Reading a minibinder's interface with a DUF1573 protein

The target is a bacterial DUF1573 domain-containing protein: MNKVLLALTLFLATSLVSQAQEKKVETKANPNAPVFKFQEEIFDFGEIPEGPQVTHEFKFKNIGKEPLVLANVKASCGCTTPSWPKEPVLPGKESSVTATYNTQGRVGPFTKAISITSNASEAVKVISIKGTVLSPEQEKSVPVKTPALMMAPK

The starting binder has 69 residues and three helices: DPNLPQDFYYFYLLYMRMRRRMRRQGRPDRRLLRRYYRFFLEYRRRMRSPNFRRNFRRMERFFRRYMRQ

Predicted complex (target, then binder):
């Protein structure tokens, strides 16, 4: 066999693998795939004190036709701790991804992304938390209202 | 209650101001300490989510230390 015939057979084999890969890529557009429906994808804590851990629950519904499986959830930094369901979220069911931000030692504005890897039609879904951690000096310039719970009569 | 976490963060700020003042003065203001402890218990009672447990554990350690005296 000459080198031209061997090169042609190798080229045909690589074309078949490429077509299979294209079919796998095209199947990521599965019309029955799970679909996230978040109530909100960005949450703003506003102005918050330095010290506590602050948390938000991102509620969502699976509006697709197949069970939604969260493979991994990553925050953009170690200052943010995500929590997510390990069990499948069935079609039509609700669940949540929770993000907790540690404000200690982190005065100033923040924006942190949370990347959700799943079998959904959008393979990587991004949600975000943001806010501003107050310094003692900034705290003095922002009126701190008495907490509503402390304002009850008696 | 969707506003309760933000309300708690405002309370946390007041707690930090009290803690800072008491540390500077070297003695507790027992009237203020008991008042804030009562509200701390109410926030803890209403905010049952595990996500707030670490915050409450830190605050409770402070109150136990200063209210023993």
């Amino acid at each position: 066999m000459n080198k031209v015939l061997l090169a042609l057979t190798l080229f045909l084999a690589t074309s078949l693998v490429s077509q299979a890969q294209e079919k796998k890529v095209e199947t990521k557009a599965n019309p029955n795939a799970p679909v996230f429906k978040f109530q909100e994808e960005i949450f703003d804590f506003g102005e918050i004190p330095e010290g506590p851990q602050v948390t938000h629950e991102f509620k969502f519904k699976n509006i697709g036709k197949e069970p939604l499986v969260l493979a991994n959830v990553k925050a953009s930094c170690g200052c943010t701790t995500p929590s997510w369901p390990k069990e499948p979220v069935l079609p039509g069911k609700e669940s949540s991804v929770t993000a907790t931000y540690n404000t200690q030692g982190r005065v100033g504005p923040f924006t942190k992304a949370i990347s959700i890897t799943s079998n959904a039609s959008e393979a990587v879904k991004v949600i975000s938390i943001k806010g501003t951690v107050l310094s003692p000096e900034q705290e003095k310039s922002v009126p701190v209202k008495t907490p509503a719970l402390m304002m009850a009569p008696k | 209650d969707p506003n309760l976490p933000q309300d708690f963060y405002y309370f946390y700020l007041l707690y930090m101001r009290m803690r800072r003042r008491m540390r500077r003065q070297g003695r507790p203001d027992r009237r203020l300490l008991r008042r804030y402890y009562r509200f701390f218990l109410e926030y803890r009672r209403r905010m049952r989510s595990p996500n707030f447990r670490r915050n409450f554990r830190r605050m409770e350690r402070f109150f136990r230390r200063y209210m023993r005296q």

The binder's first helix runs past the target's Pro49, Val54 and Glu139 to Pro147. Its second covers the target's Leu149 and Met150, and its third meets the strand carrying Gln53 and Thr55. Every structure and effect here comes from a model and remains unverified by experiment. Each candidate is compared with the baseline, the best binder so far.

1. L14I, Y36F, E42Q and F52L are predicted to diminish binding sharply, and the model cannot place this candidate reliably. In the baseline, the binder's Leu14 and Tyr36 rest on the target's Met150, Glu42 on its Leu149 and Phe52 on its Thr55. These conservative changes may disturb a close fit, but none can be singled out.

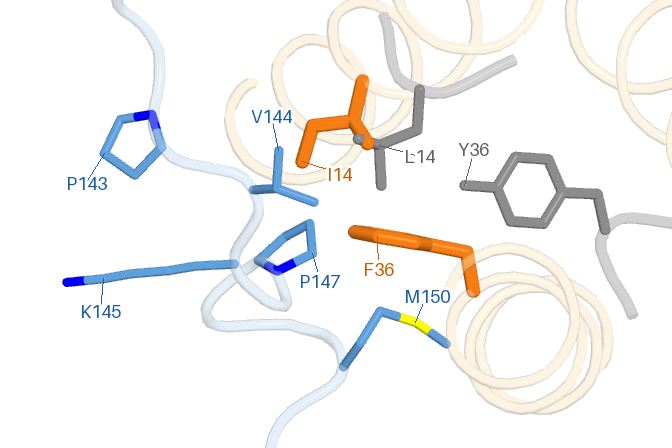
L14I and Y36F near the target's Pro147 and Met150, with old side chains gray, new ones orange and target residues blue. Only one of the repeated predictions is pictured each time, with dashes for its possible hydrogen bonds; the text goes by what most predictions agree on, which may be fewer bonds.

2. With D7F and F39R, the binder is predicted to bind far more weakly, in an uncertain position. Its Asp7 normally hydrogen-bonds to the backbone of the target's Ala148 and Leu149, which a phenyl ring cannot do. Arginine at 39 also puts charge where phenylalanine covered the target's nonpolar Leu149 and Met150.

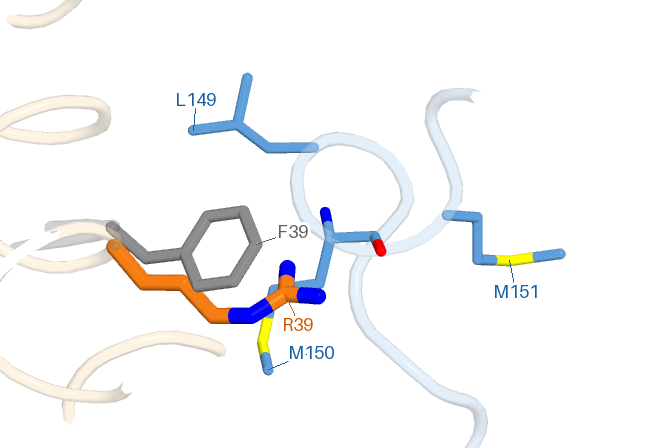
F39R laid onto the baseline pose, beside the target's Leu149 and Met150.

3. Q6G with F52L is predicted to impair binding, and no dependable pose emerges. The binder's Gln6 only grazes the target, but glycine may loosen the first helix. Leucine also removes the ring that lay against the target's Thr55.

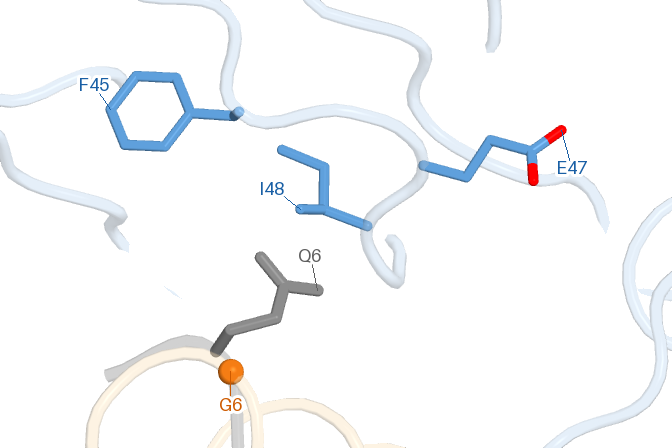
Q6G superimposed on the baseline pose, near the target's Phe45, Glu47 and Ile48.

4. F11W, Y36R, E42F and R58M bring a steep predicted drop in binding, leaving the docking unresolved. The binder's Phe11 and Tyr36 both touched the target's Met150, where extra bulk or charge may fit poorly. Its Glu42 lay against the target's Leu149, and methionine cannot reproduce Arg58's hydrogen bond to the target's Gln104.

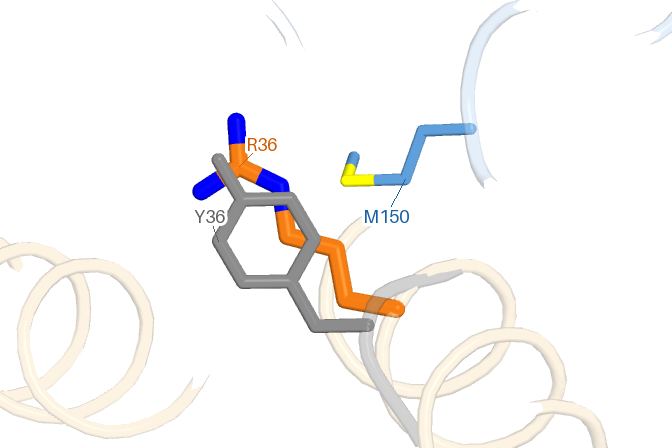
Y36R set on the baseline pose, next to the target's Met150.

5. P2S, P5E, Y10K and Y12L are predicted to boost binding greatly and become the baseline. Neither proline made steady contact. Now the binder's Ser2 hydrogen-bonds to the target's Glu40, and Glu5 to its His56, despite the like charge of nearby Glu57. Lys10 keeps the tyrosine's contact with the target's Pro147, while Leu12 trades its Gly51 for Pro49 and retains Pro52. The binder's Gln6 also reaches the target's Phe43 and Asp44 backbone, and Tyr9 its Ile48. Removing the prolines may help the start of the helix settle, though the credit belongs to the whole set.

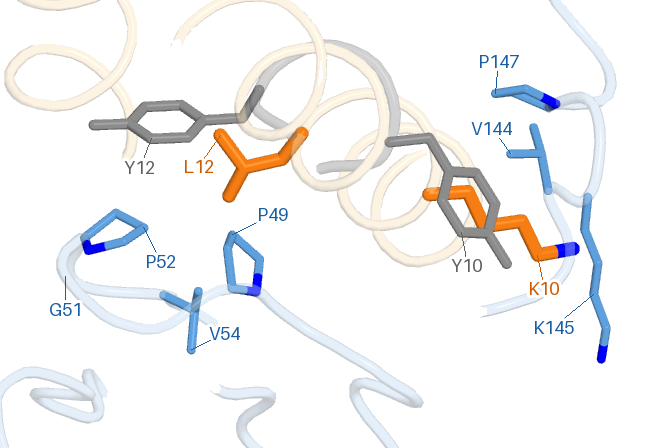
Y12L and Y10K with the target's Pro49, Pro52 and Pro147.

6. L13E and R35F are predicted to weaken binding. The binder's Leu13 nestled among the target's Glu47, Pro49, Leu134 and Glu139. Glutamate loses Glu47 and Leu134 and brings negative charge close to Glu139, a likely repulsion. The binder's new Phe35 settles on the target's Met150, evidently without compensating.

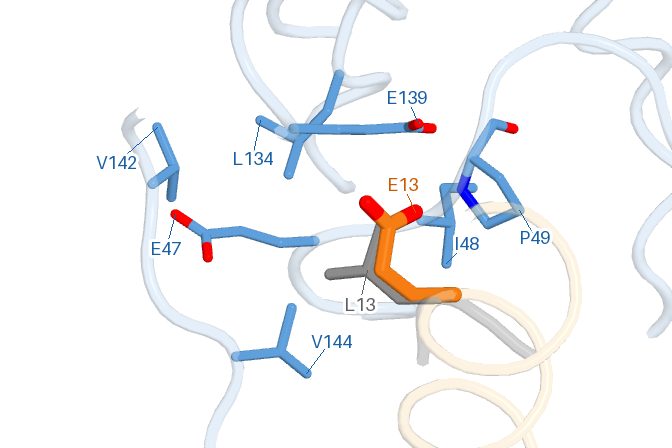
L13E among the target's Glu47, Pro49, Leu134 and Glu139.

7. A candidate carrying Q6R and L13E is predicted to bind much more weakly. The binder's Arg6 keeps the target's Phe43 and swaps a backbone hydrogen bond to Asp44 for a salt bridge with Glu40. Glu13 now packs only against the target's Pro49, still near the charge of Glu139, making it the likelier culprit.

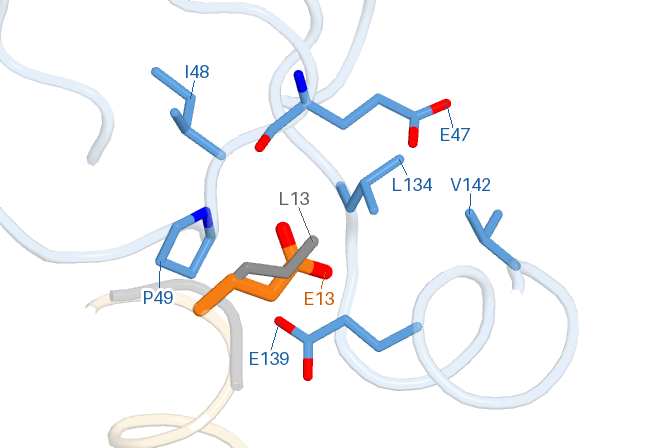
L13E beside the target's Pro49 and Glu139.

8. Pairing L13E with R23E is predicted to impair binding severely. Binder position 23 makes no lasting contact either way, while Glu13 again crowds the target's Glu139. As in both previous candidates, the binder's Arg20 stops packing on that glutamate. The recurring pattern suggests an acid is unwelcome at 13.

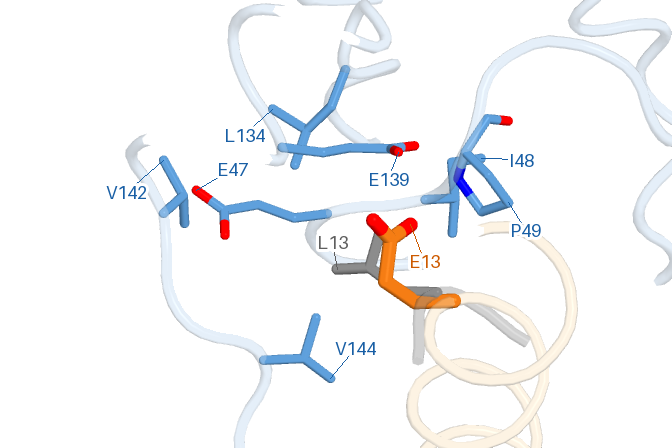
L13E with the target's Pro49, Glu139 and Val144.

9. E5R, D7E, L13V and Y43E greatly diminish predicted binding, and the model finds no convincing arrangement. The binder's longer Glu7 may miss the target backbone that aspartate held, and its shorter Val13 may underfill the space by the target's Leu134. The partners of the target's His56 and Leu149 change too, so the cause stays open.

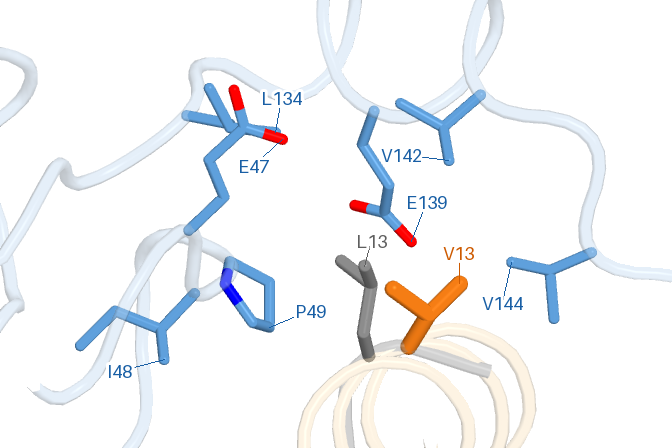
L13V near the target's Pro49, Leu134 and Glu139.

10. For F11D with L14I, predicted binding falls a long way and the placement becomes unreliable. The binder's Phe11 covered the target's Met150, and Leu14 spanned its Val144, Pro147 and Met150. Aspartate is a poor match for this greasy patch, and isoleucine, branched near the backbone, suits a helix less well than leucine.

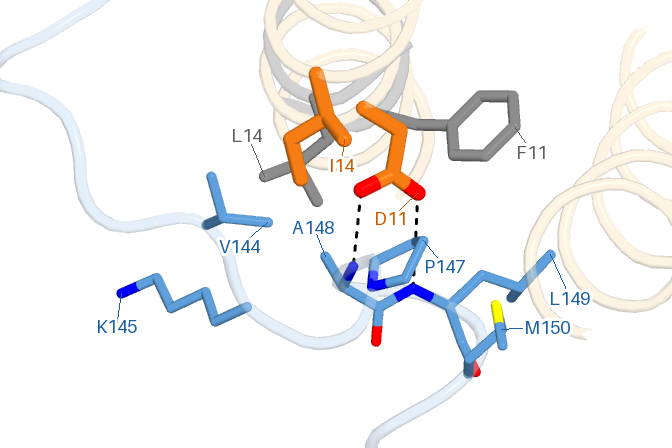
F11D and L14I facing the target's Val144, Pro147 and Met150.

11. Y9L, Y43K, R46Q and F52L are predicted to leave binding much weaker, without a trustworthy pose. The binder's Tyr9 lay against the target's Phe45, Ile48 and Val54 and hydrogen-bonded to its Thr55 backbone. Leucine offers neither ring nor hydroxyl. The rings against the target's Leu149 and Thr55 also disappear and may share the blame, whereas the binder's Arg46 made only a glancing contact.

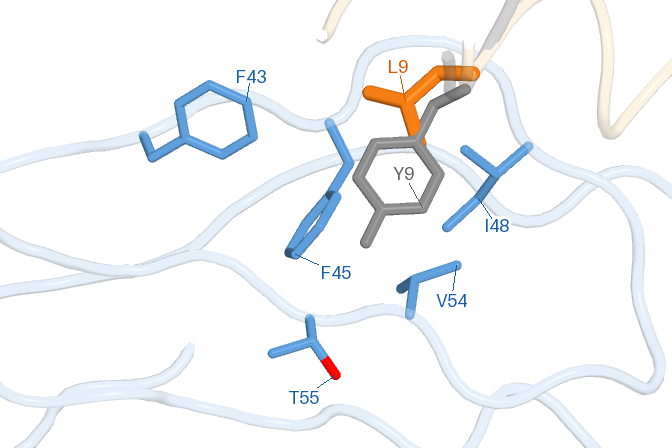
Y9L by the target's Phe45, Ile48, Val54 and Thr55.

12. Together, D1E, L12I, L13M and N51Y are predicted to diminish binding. The binder's Ile12 loses the target's Pro52, and Met13 gains its Ile48 but gives up Glu47 and Leu134. Tyr51 reaches the target's Glu57 but lacks the asparagine's hydrogen bond to Thr98. Position 1 contributes little contact either way. Shape may matter here as much as hydrophobicity.

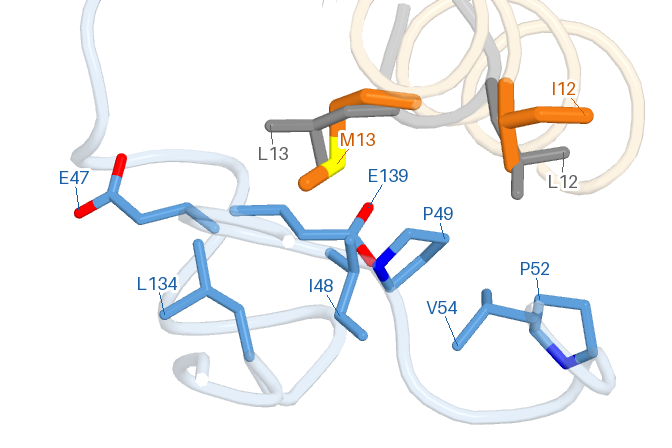
L13M and L12I near the target's Pro49, Pro52 and Leu134.

13. With L12Q and R54L, the model predicts weaker binding. The binder's Gln12 keeps the target's Pro52 but leaves Pro49, and Tyr9 slips off its Ile48. Since the binder's Arg54 only brushed the target, a polar group against the prolines is the more plausible cause.

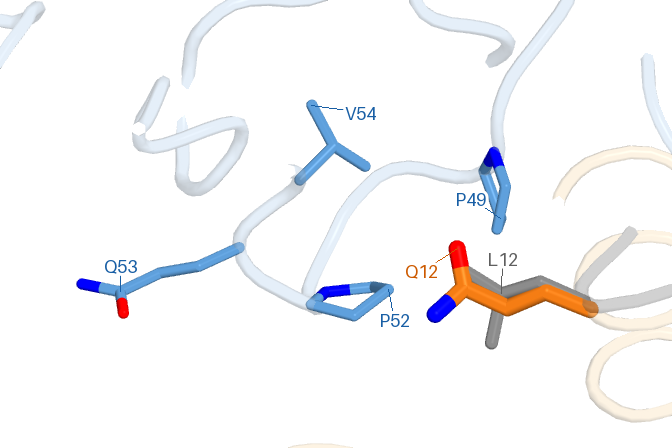
L12Q alongside the target's Pro49 and Pro52.

14. E5R, F11L, E42K and N55R are predicted to impair binding heavily, with no settled pose. The binder's Glu5 had hydrogen-bonded to the target's His56, and Asn55 to its Gln53 backbone, and long arginines may fit neither spot. Its contacts with the target's Met150 and Leu149 are altered as well, so no single cause is clear.

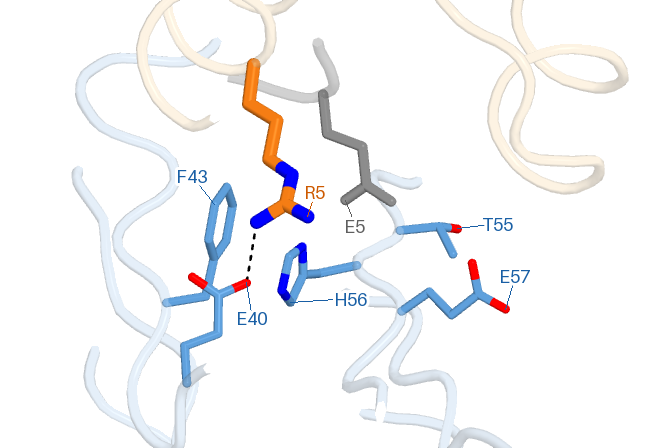
E5R near the target's His56 and Glu57.

15. Y9W, L13F, L14Y and R20H give a candidate predicted to bind more weakly. The bigger rings do find partners: the binder's Trp9 reaches the target's Phe43, Phe13 its Val144, and Tyr14 hydrogen-bonds to its Thr146. Yet Trp9 loses the hydrogen bond to the target's Thr55, and Tyr14 leaves its Met150. His20 gives up arginine's salt bridge to the target's Glu139 and hydrogen bond to its Glu50 backbone. These losses may outweigh the gains.

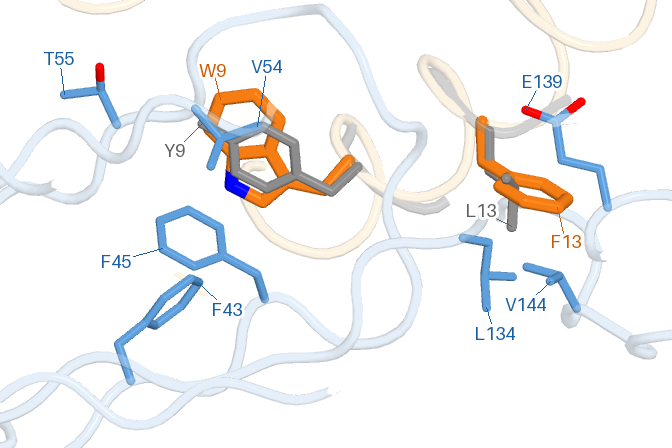
L13F and Y9W with the target's Phe43, Phe45, Leu134 and Val144.

16. Q6R with R17K is predicted to improve binding, and both are carried forward. The binder's Arg6 again pairs with the target's Glu40 and rests on Phe43, this time with Leu13 intact. Lys17 exchanges arginine's hydrogen bond to the target's Val142 backbone for one to the Glu139 backbone, and packs against that residue. Both plausibly suit these acidic surroundings, but neither is tested alone.

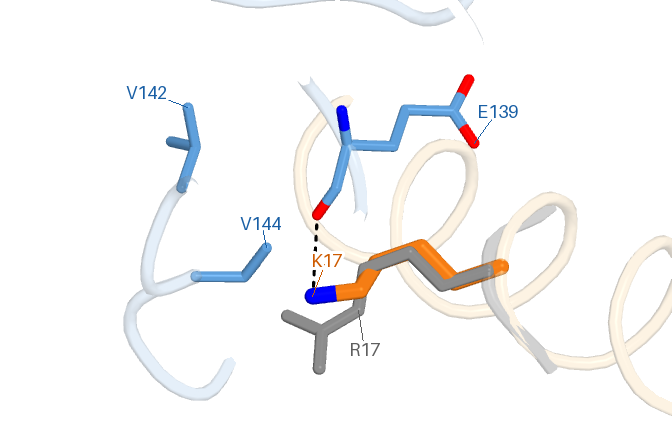
R17K near the target's Glu139, Val142 and Val144.

Candidate 16 is the best overall, carrying P2S, P5E, Q6R, Y10K, Y12L and R17K. It has a confidently modelled interface and is predicted to bind far more tightly than the starting design: DSNLERDFYKFLLLYMKMRRRMRRQGRPDRRLLRRYYRFFLEYRRRMRSPNFRRNFRRMERFFRRYMRQ

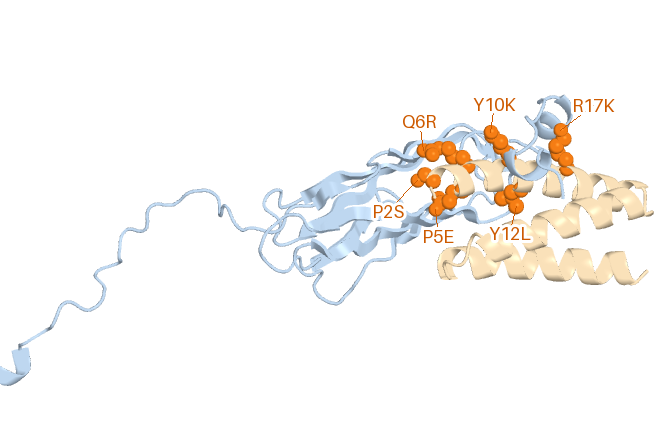
The final complex, with the target pale blue, the binder pale orange and side chains that differ from the start as orange spheres.

The predictions favor a binder whose first helix carries most of the interface, though each preference is inferred from grouped mutations. They favor tyrosine at 9 against the target's Phe45, Ile48 and Val54, and leucines at 12 and 13 around its Pro49. The binder's Phe11, Leu14, Tyr36, Phe39 and Tyr43 provide nonpolar cover for the target's stretch from Pro147 to Met150, with Asp7 holding the backbone there. On the third helix, Phe52 and Asn55 meet the target's Thr55 and Gln53.

Around this core, the model favors polar partners: the binder's Ser2 and Arg6 for the target's Glu40, Glu5 for its His56, and Lys17 and Arg20 for its Glu139. The predictions argue most consistently against an acid at binder position 13. More tentatively, they discourage a polar residue at 12, charge at 11, 36 or 39, and extra bulk that costs existing hydrogen bonds.